The starting design is a 79-residue minibinder that lays its second strand alongside a strand of its target, a bacterial lumazine-binding protein. All structures and binding effects described here come from computation, and none has been measured.

Target sequence: MSTDPRFSEIVAALGLYFDGLYHSDTEKLGQLFHPQAIYACGTEGSLTHMTMDAYLPMVAKRPSPASRDEPRSDRILSIEFAGPVTAFARAECAIGPKRFTDLLSFIRLDGRWRLIAKVFHFDLEAQAA

Starting design: MDEKLVFAYKSLDGDRYDLVEVDEIEQEASASEEDLRELREAGKKLGATERQARKAFAALRRFGYSSPSEVAHIFFYLR

Structure prediction before any mutation:
């Protein structure tokens, strides 16, 4: 097995991301996201764009998936690197009726990986009858 | 109990890893004793079953590898 410390580090970062979203843990998410990170989505036909000063408070205000005992469906689809300090991941997760496909860009700064861009699409899951 | 066994392997054409959830793979593939032993050993500390190893082998074959020794690969649990 080839050892690639970047791979293990990104898997760990994605674990923090998923746990942060599941528990609405903005301290954990704030440690992962770079302060200048962007949040962007066009799924509904217009741009939703937030800085971290807007996004993290929004996460803090909503009831967490954990508080609703929602099943976890977190999934990592792929992880790609460009040199030693740049990574891109495709991931999935769900919050309420929304199933997210996240395109996540990471940079490594000061010995740690920071999420610098969350660009995503969501679908609405059908409810059981 | 809520953890998923994941198998990850490096793509042929770049610095990219693809990841599959082992139990979602529907097909198993025949593997040589040596190849199956390699995958069983890679998953041993995680409690991966022989069936799960054959499913991981099927993923490698579908991706274009004939042996796990040709590619960096790892098992791990994702919550």
């Amino acid at each position: 097995m080839s050892t690639d410390p970047r791979f293990s580090e990104i898997v760990a970062a994605l674990g923090l991301y998923f746990d942060g979203l599941y528990h609405s843990d903005t301290e954990k998410l704030g440690q992962l996201f770079h302060p200048q990170a962007i949040y962007a989505c066009g799924t509904e036909g217009s741009l939703t764009h937030m800085t971290m000063d807007a996004y993290l408070p929004m996460v803090a205000k909503r009831p967490s998936p954990a508080s609703r005992d929602e099943p976890r469906s977190d999934r990592i689809l792929s992880i790609e690197f460009a040199g030693p300090v740049t990574a891109f991941a495709r991931a999935e997760c769900a919050i309420g009726p929304k199933r997210f496909t996240d395109l996540l860009s990471f940079i490594r700064l000061d010995g740690r990986w920071r999420l610098i861009a969350k660009v995503f699409h969501f679908d609405l899951e059908a409810q059981a009858a | 109990m809520d953890e998923k066994l994941v198998f990850a392997y490096k793509s042929l054409d770049g610095d990219r890893y693809d990841l599959v959830e082992v139990d979602e793979i529907e097909q198993e593939a025949s593997a040589s004793e040596e190849d199956l032993r390699e995958l069983r050993e890679a998953g041993k500390k995680l409690g991966a079953t022989e069936r799960q190893a054959r499913k991981a082998f099927a993923a490698l074959r579908r991706f274009g590898y004939s042996s796990p020794s040709e590619v960096a690969h790892i098992f791990f649990y994702l919550r």

Binder Asp15, Tyr17 and Leu19 form backbone hydrogen bonds with target Phe81, Ile79 and Leu77, respectively. Binder Ala8, Tyr17, Leu19, Ile74 and Phe76 gather around Phe7 on a target helix, while binder Glu21 and Glu24 form salt bridges with target Arg75. Each step makes one or more swaps in the incumbent, the best binder design so far.

Problem: What does A8I do in the first strand?

Solution: It is predicted to be neutral, and the incumbent stays. Isoleucine rests against target Phe7 just as alanine does. With contacts both gained and lost elsewhere, the extra hydrophobic bulk brings no evident advantage.

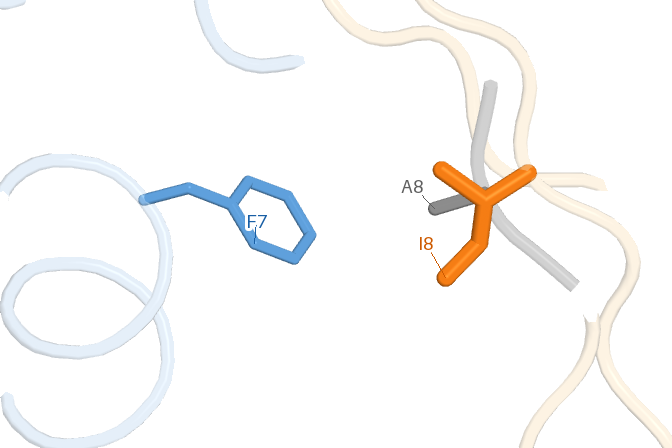
A8I beside target Phe7, with the old side chain gray, the new one orange and the target residue blue. Here and below, any dashes link polar atoms that lie close in one sampled model; a bond that most other predictions lack is treated as absent in the text.

Problem: How does R16H fare in the second strand?

Solution: Predicted affinity is about the same, so Arg16 stays. Arginine lies against target Glu80, and histidine keeps that contact while adding a hydrogen bond. Lost third-strand contacts with target Met1 and Phe7 may offset the gain.

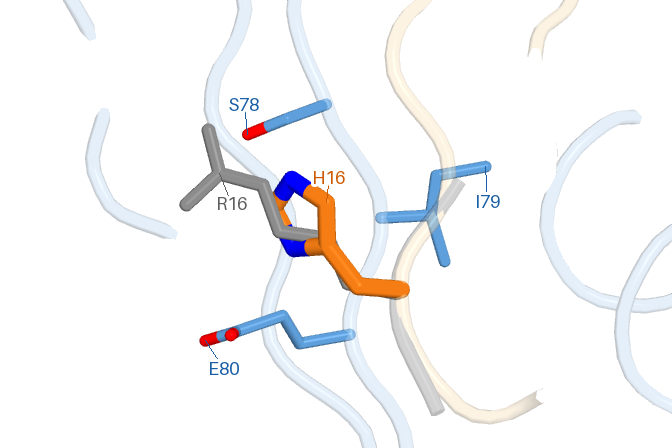
R16H with target Ser78, Ile79 and Glu80.

Problem: What follows from Y9F in the first strand?

Solution: The design ranks far better and becomes the incumbent. Neither ring touches the target steadily, so removing the hydroxyl probably acts indirectly. The pose shifts: binder Phe75 replaces Phe76 against target Phe7, and binder Ile74 leaves target Met1. Binder Arg79 gains a salt bridge with target Asp74 and a hydrogen bond to its backbone.

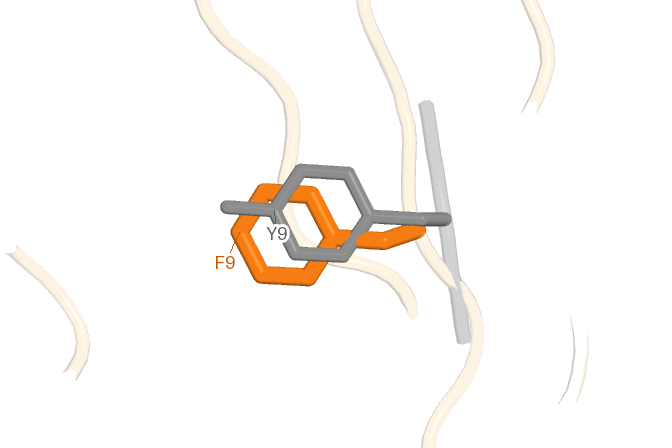
Y9F, with no target residue near enough to draw.

Problem: With Phe9 in place, what does A72Y do in the third strand?

Solution: It is predicted to be harmful and is dropped. Neither alanine nor the much larger tyrosine holds a contact with the target, so the contacts leave this loss unexplained.

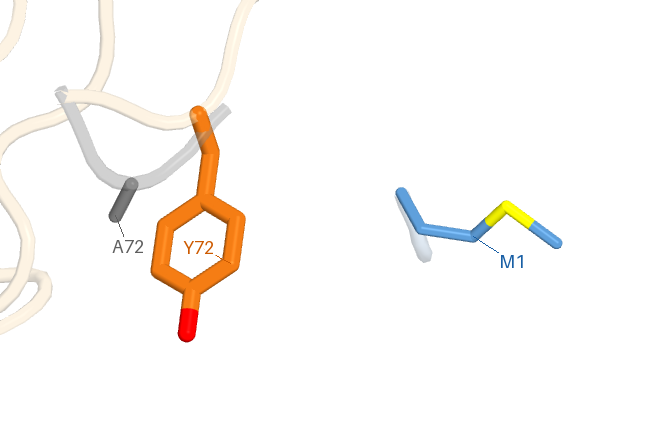
A72Y with target Met1.

Problem: What happens with D18E and L19E together in the second strand?

Solution: Predicted affinity is far lower, with no reliable pose, and both are discarded. In the incumbent, Asp18 only grazes the target, whereas Leu19 nestles among target Phe7, Ile76, Leu77 and Ser78. Placing a charge in that largely hydrophobic patch is the likelier cause, though the swaps are not tested separately.

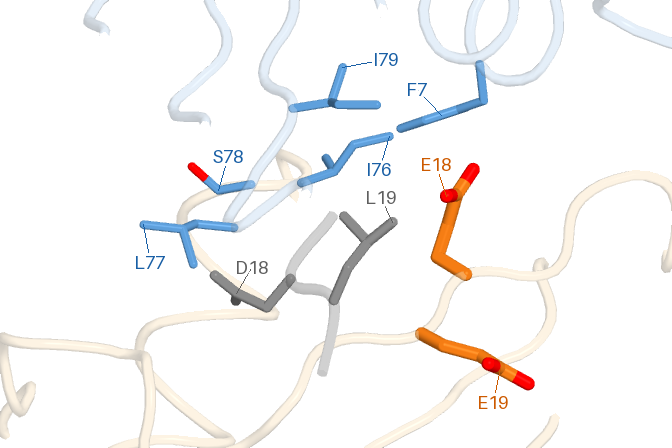
D18E and L19E with target Phe7 and Ile76 through Ile79.

Problem: What about D18F on its own?

Solution: The swap is predicted to be harmless, but the incumbent stands. Aspartate brushes target Leu77 and Ser78, while phenylalanine settles against Ser78. A small polar serine probably offers the ring little reward, and added binder contacts with target Ile79 and Phe81 bring no clear gain.

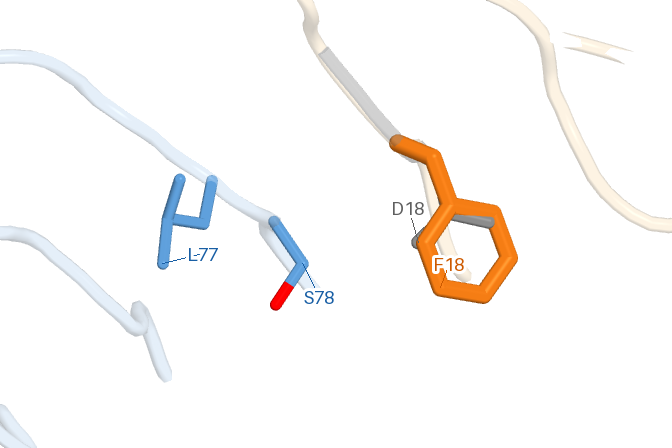
D18F with target Leu77 and Ser78.

Problem: How do R16F and Y17V fare as a second-strand pair?

Solution: The variant is expected to be a far weaker binder and is set aside, having no dependable pose. Phenylalanine cannot reproduce the salt bridge from binder Arg16 to target Glu80. Valine lacks both the hydroxyl that Tyr17 can offer target Asp4 and the ring that covers target Phe7 and Phe81. Either loss could matter.

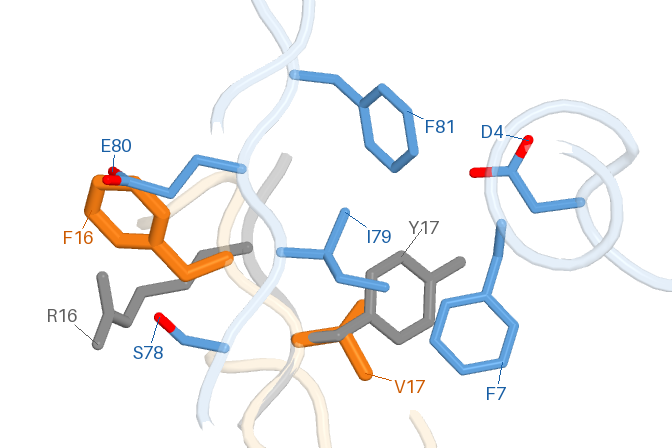
R16F and Y17V laid onto the earlier pose, with target residues including Asp4, Phe7, Glu80 and Phe81.

Problem: What is the effect of the loop swap Q27R?

Solution: It ranks worse, so Gln27 remains. The swap adds positive charge, but neither side chain steadily meets the target, and the contacts supply no reason for the decline.

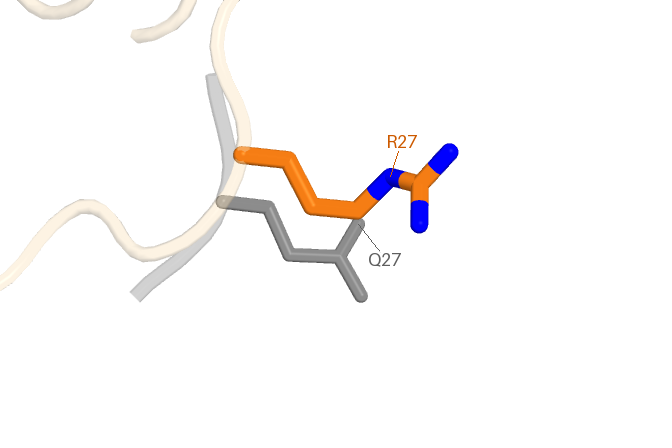
Q27R, with no target residue within drawing range.

Problem: What does P68V do in another loop?

Solution: It is predicted to be beneficial and joins Y9F in the incumbent. Neither residue engages the target, but replacing proline may free the backbone ahead of the third strand. Binder Tyr77 now meets target Val11, and binder Asp15 leans on target Phe81. The gain comes despite Asp15 nearing the like-charged target Asp4 and binder Arg16 losing its salt bridge to target Glu80.

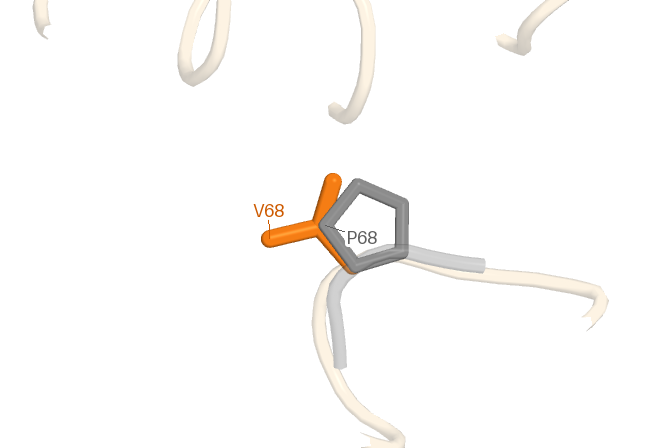
P68V, with no target residue close enough to show.

Problem: How does this incumbent respond to F76M in the third strand?

Solution: Predicted affinity is lower, and the swap is not kept. Phenylalanine skims target Met1, while methionine finds no steady partner. The newly gained packing against target Val11 and Phe81 disappears, which may explain the drop.

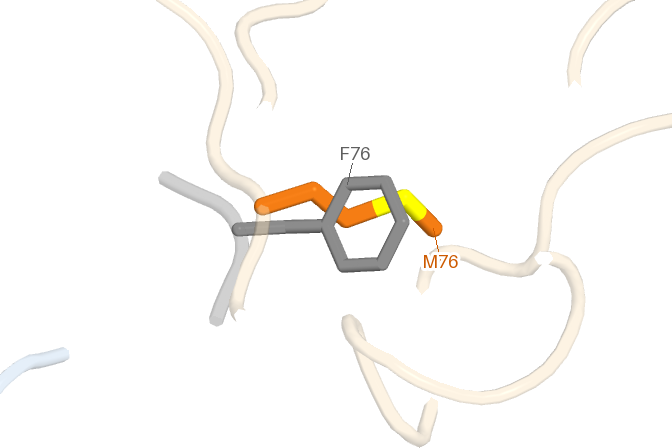
F76M, with no target residue near enough to appear.

Problem: What comes of combining R16N and D18T?

Solution: The pair is predicted to be deleterious, leaving the incumbent unchanged. Asparagine still touches target Glu80 and removes a positive charge near target Arg90, while threonine only grazes target Leu77. Losing arginine's attraction to Glu80 might contribute, but histidine is tolerated there earlier, and neither swap can be singled out.

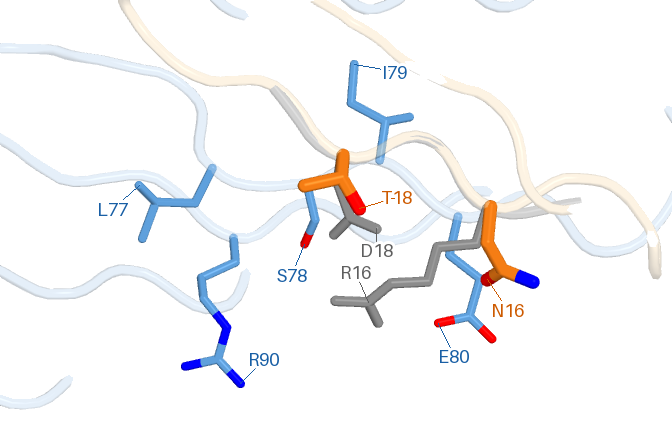
R16N and D18T with target Leu77 through Glu80 and Arg90.

Problem: What does D18F do now that Val68 is present?

Solution: This time it ranks worse, and Asp18 stays. The ring again turns a glancing contact into packing against target Ser78. The contacts do not explain the different outcome, which suggests that the rest of the binder influences what this position tolerates.

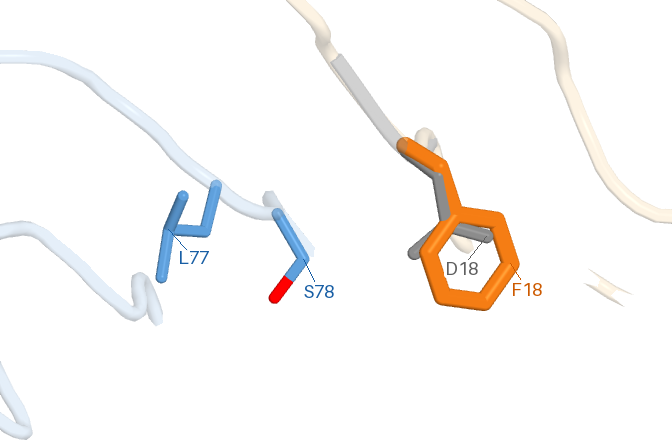
D18F beside target Leu77 and Ser78.

Problem: How does L19W fare in the second strand?

Solution: It is predicted to be very harmful and is rejected, with no trustworthy pose emerging. Leucine fits between target Phe7 and the target strand while its backbone pairs with target Leu77. Tryptophan is also hydrophobic, so its size or shape is the probable obstacle.

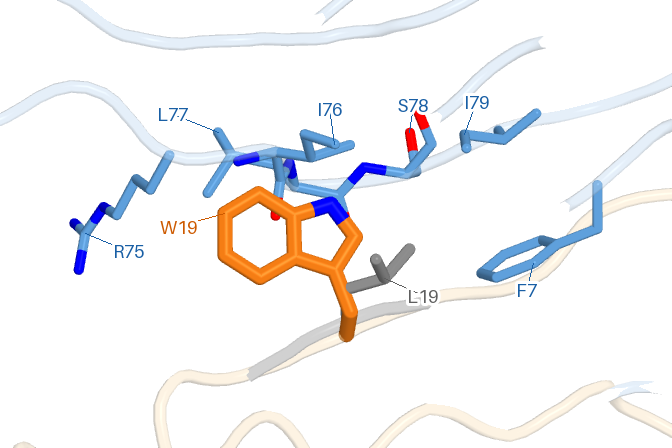
L19W laid onto the earlier pose, with target Phe7 and Arg75 through Ile79.

Problem: What happens when A72Y and F76M are made together?

Solution: The variant is expected to be a stronger binder and becomes the incumbent. The pose shifts, and Met76 lies against target Phe7, where the old phenylalanine only skims target Met1. Tyr72 has no steady target contact. Binder Ala8 reaches target Phe7, binder Arg16 meets target Ser78, and binder Glu21 forms a salt bridge with target Arg75, although binder Asp15 loses its bridge to target Arg6 and its packing with target Phe81. Each swap alone ranks worse (A72Y on an earlier incumbent), so they may cooperate in reseating the binder.

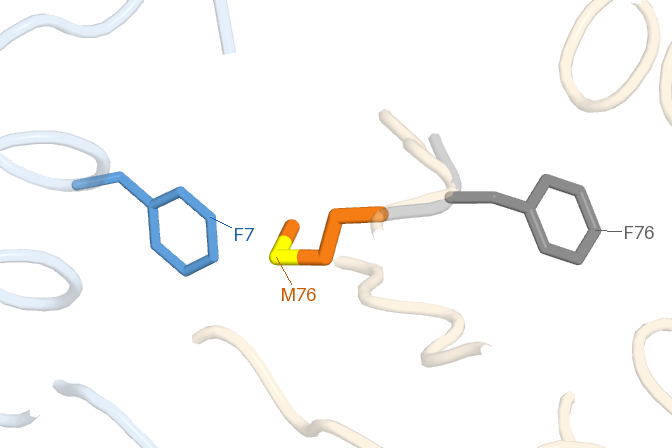
F76M with target Phe7, the old binder laid onto the new pose.

Problem: What results from Y17E in the second strand plus E24T in a loop?

Solution: The design ranks far worse and is dropped, with no convincing pose. Glutamate removes the ring that lies against target Phe7 and Phe81 and may repel target Asp4, while threonine cannot keep the salt bridge to target Arg75. Both changes plausibly contribute.

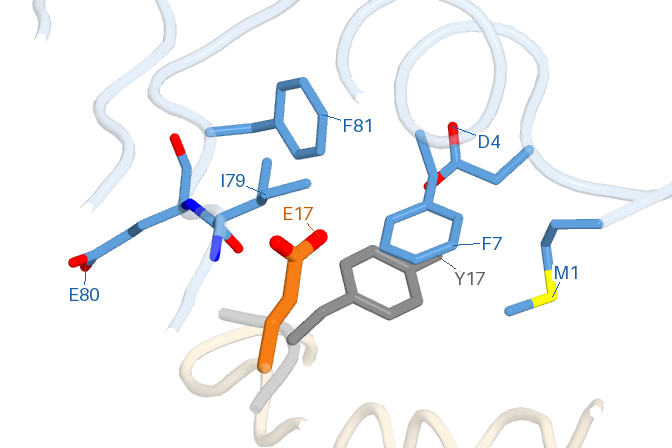
Y17E laid onto the earlier pose, with target residues including Asp4, Phe7 and Phe81.

Problem: What about E24L together with L78F in the third strand?

Solution: Predicted affinity is far lower, so neither is kept. Leu24 touches target Arg75 but cannot pair with its charge as glutamate does. Phe78 gives up leucine's contact with target Val11 and merely brushes target Asp74. New salt bridges to target Arg6 and Glu80 apparently fail to compensate, and each swap's share is unknown.

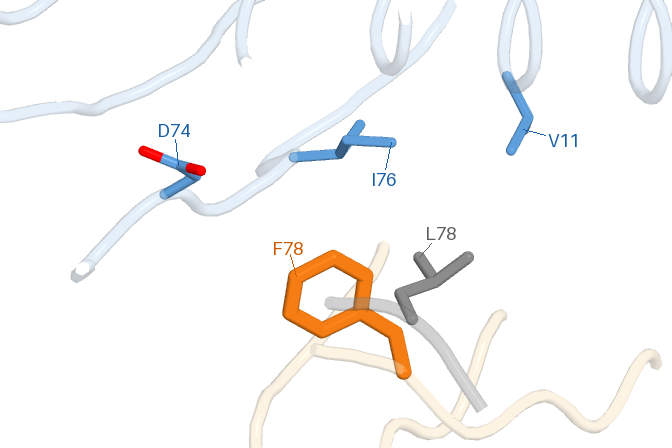
L78F with target Val11, Asp74 and Ile76.

Problem: What does D18Y do in the second strand?

Solution: It is predicted to be strongly deleterious, and the incumbent holds. Tyrosine presses on target Ser78, which aspartate only grazes, and the pose shifts. Binder Ala8, Arg16 and Glu21 lose packing with target Phe7, Ser78 and Arg75, respectively, and binder Lys10 approaches the like-charged target Arg6. These costs seem to outweigh the contacts that binder Asp15 regains.

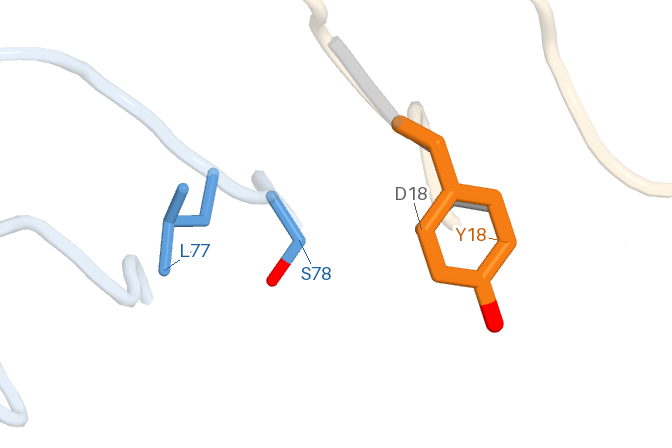
D18Y with target Leu77 and Ser78.

The best design overall carries Y9F, P68V, A72Y and F76M. It ranks far better than the start, and its interface is predicted with confidence.

Final design: MDEKLVFAFKSLDGDRYDLVEVDEIEQEASASEEDLRELREAGKKLGATERQARKAFAALRRFGYSSVSEVYHIFMYLR

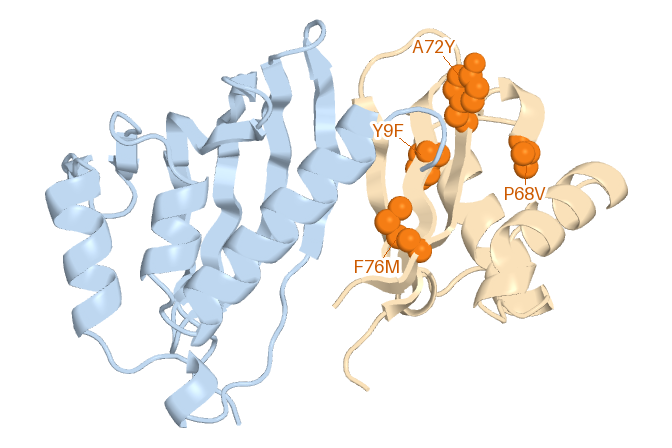
The final complex, with the target pale blue, the binder pale orange and side chains that differ from the start as orange spheres.

For this target, the predictions favor a binder strand that pairs with the backbone of target Leu77, Ile79 and Phe81. On that strand, they favor tyrosine at binder position 17, to cover target Phe7 and Phe81 and hydrogen-bond to target Asp4, and a leucine-sized hydrophobic residue at 19. The preferred design also sets acidic residues at binder positions 21 and 24 against target Arg75, leucine at 78 against target Val11, and methionine at 76, accompanied by tyrosine at 72, against target Phe7. Binder Phe9 and Val68 appear to help without steady target contact.

The predictions argue against extra bulk at binder position 19 and against aromatic rings at 18, which are neutral at best. On the less certain evidence of paired swaps, they also disfavor negative charge at 17 or 19, losing the ring at 17, removing the acid at 24 and enlarging the side chain at 78.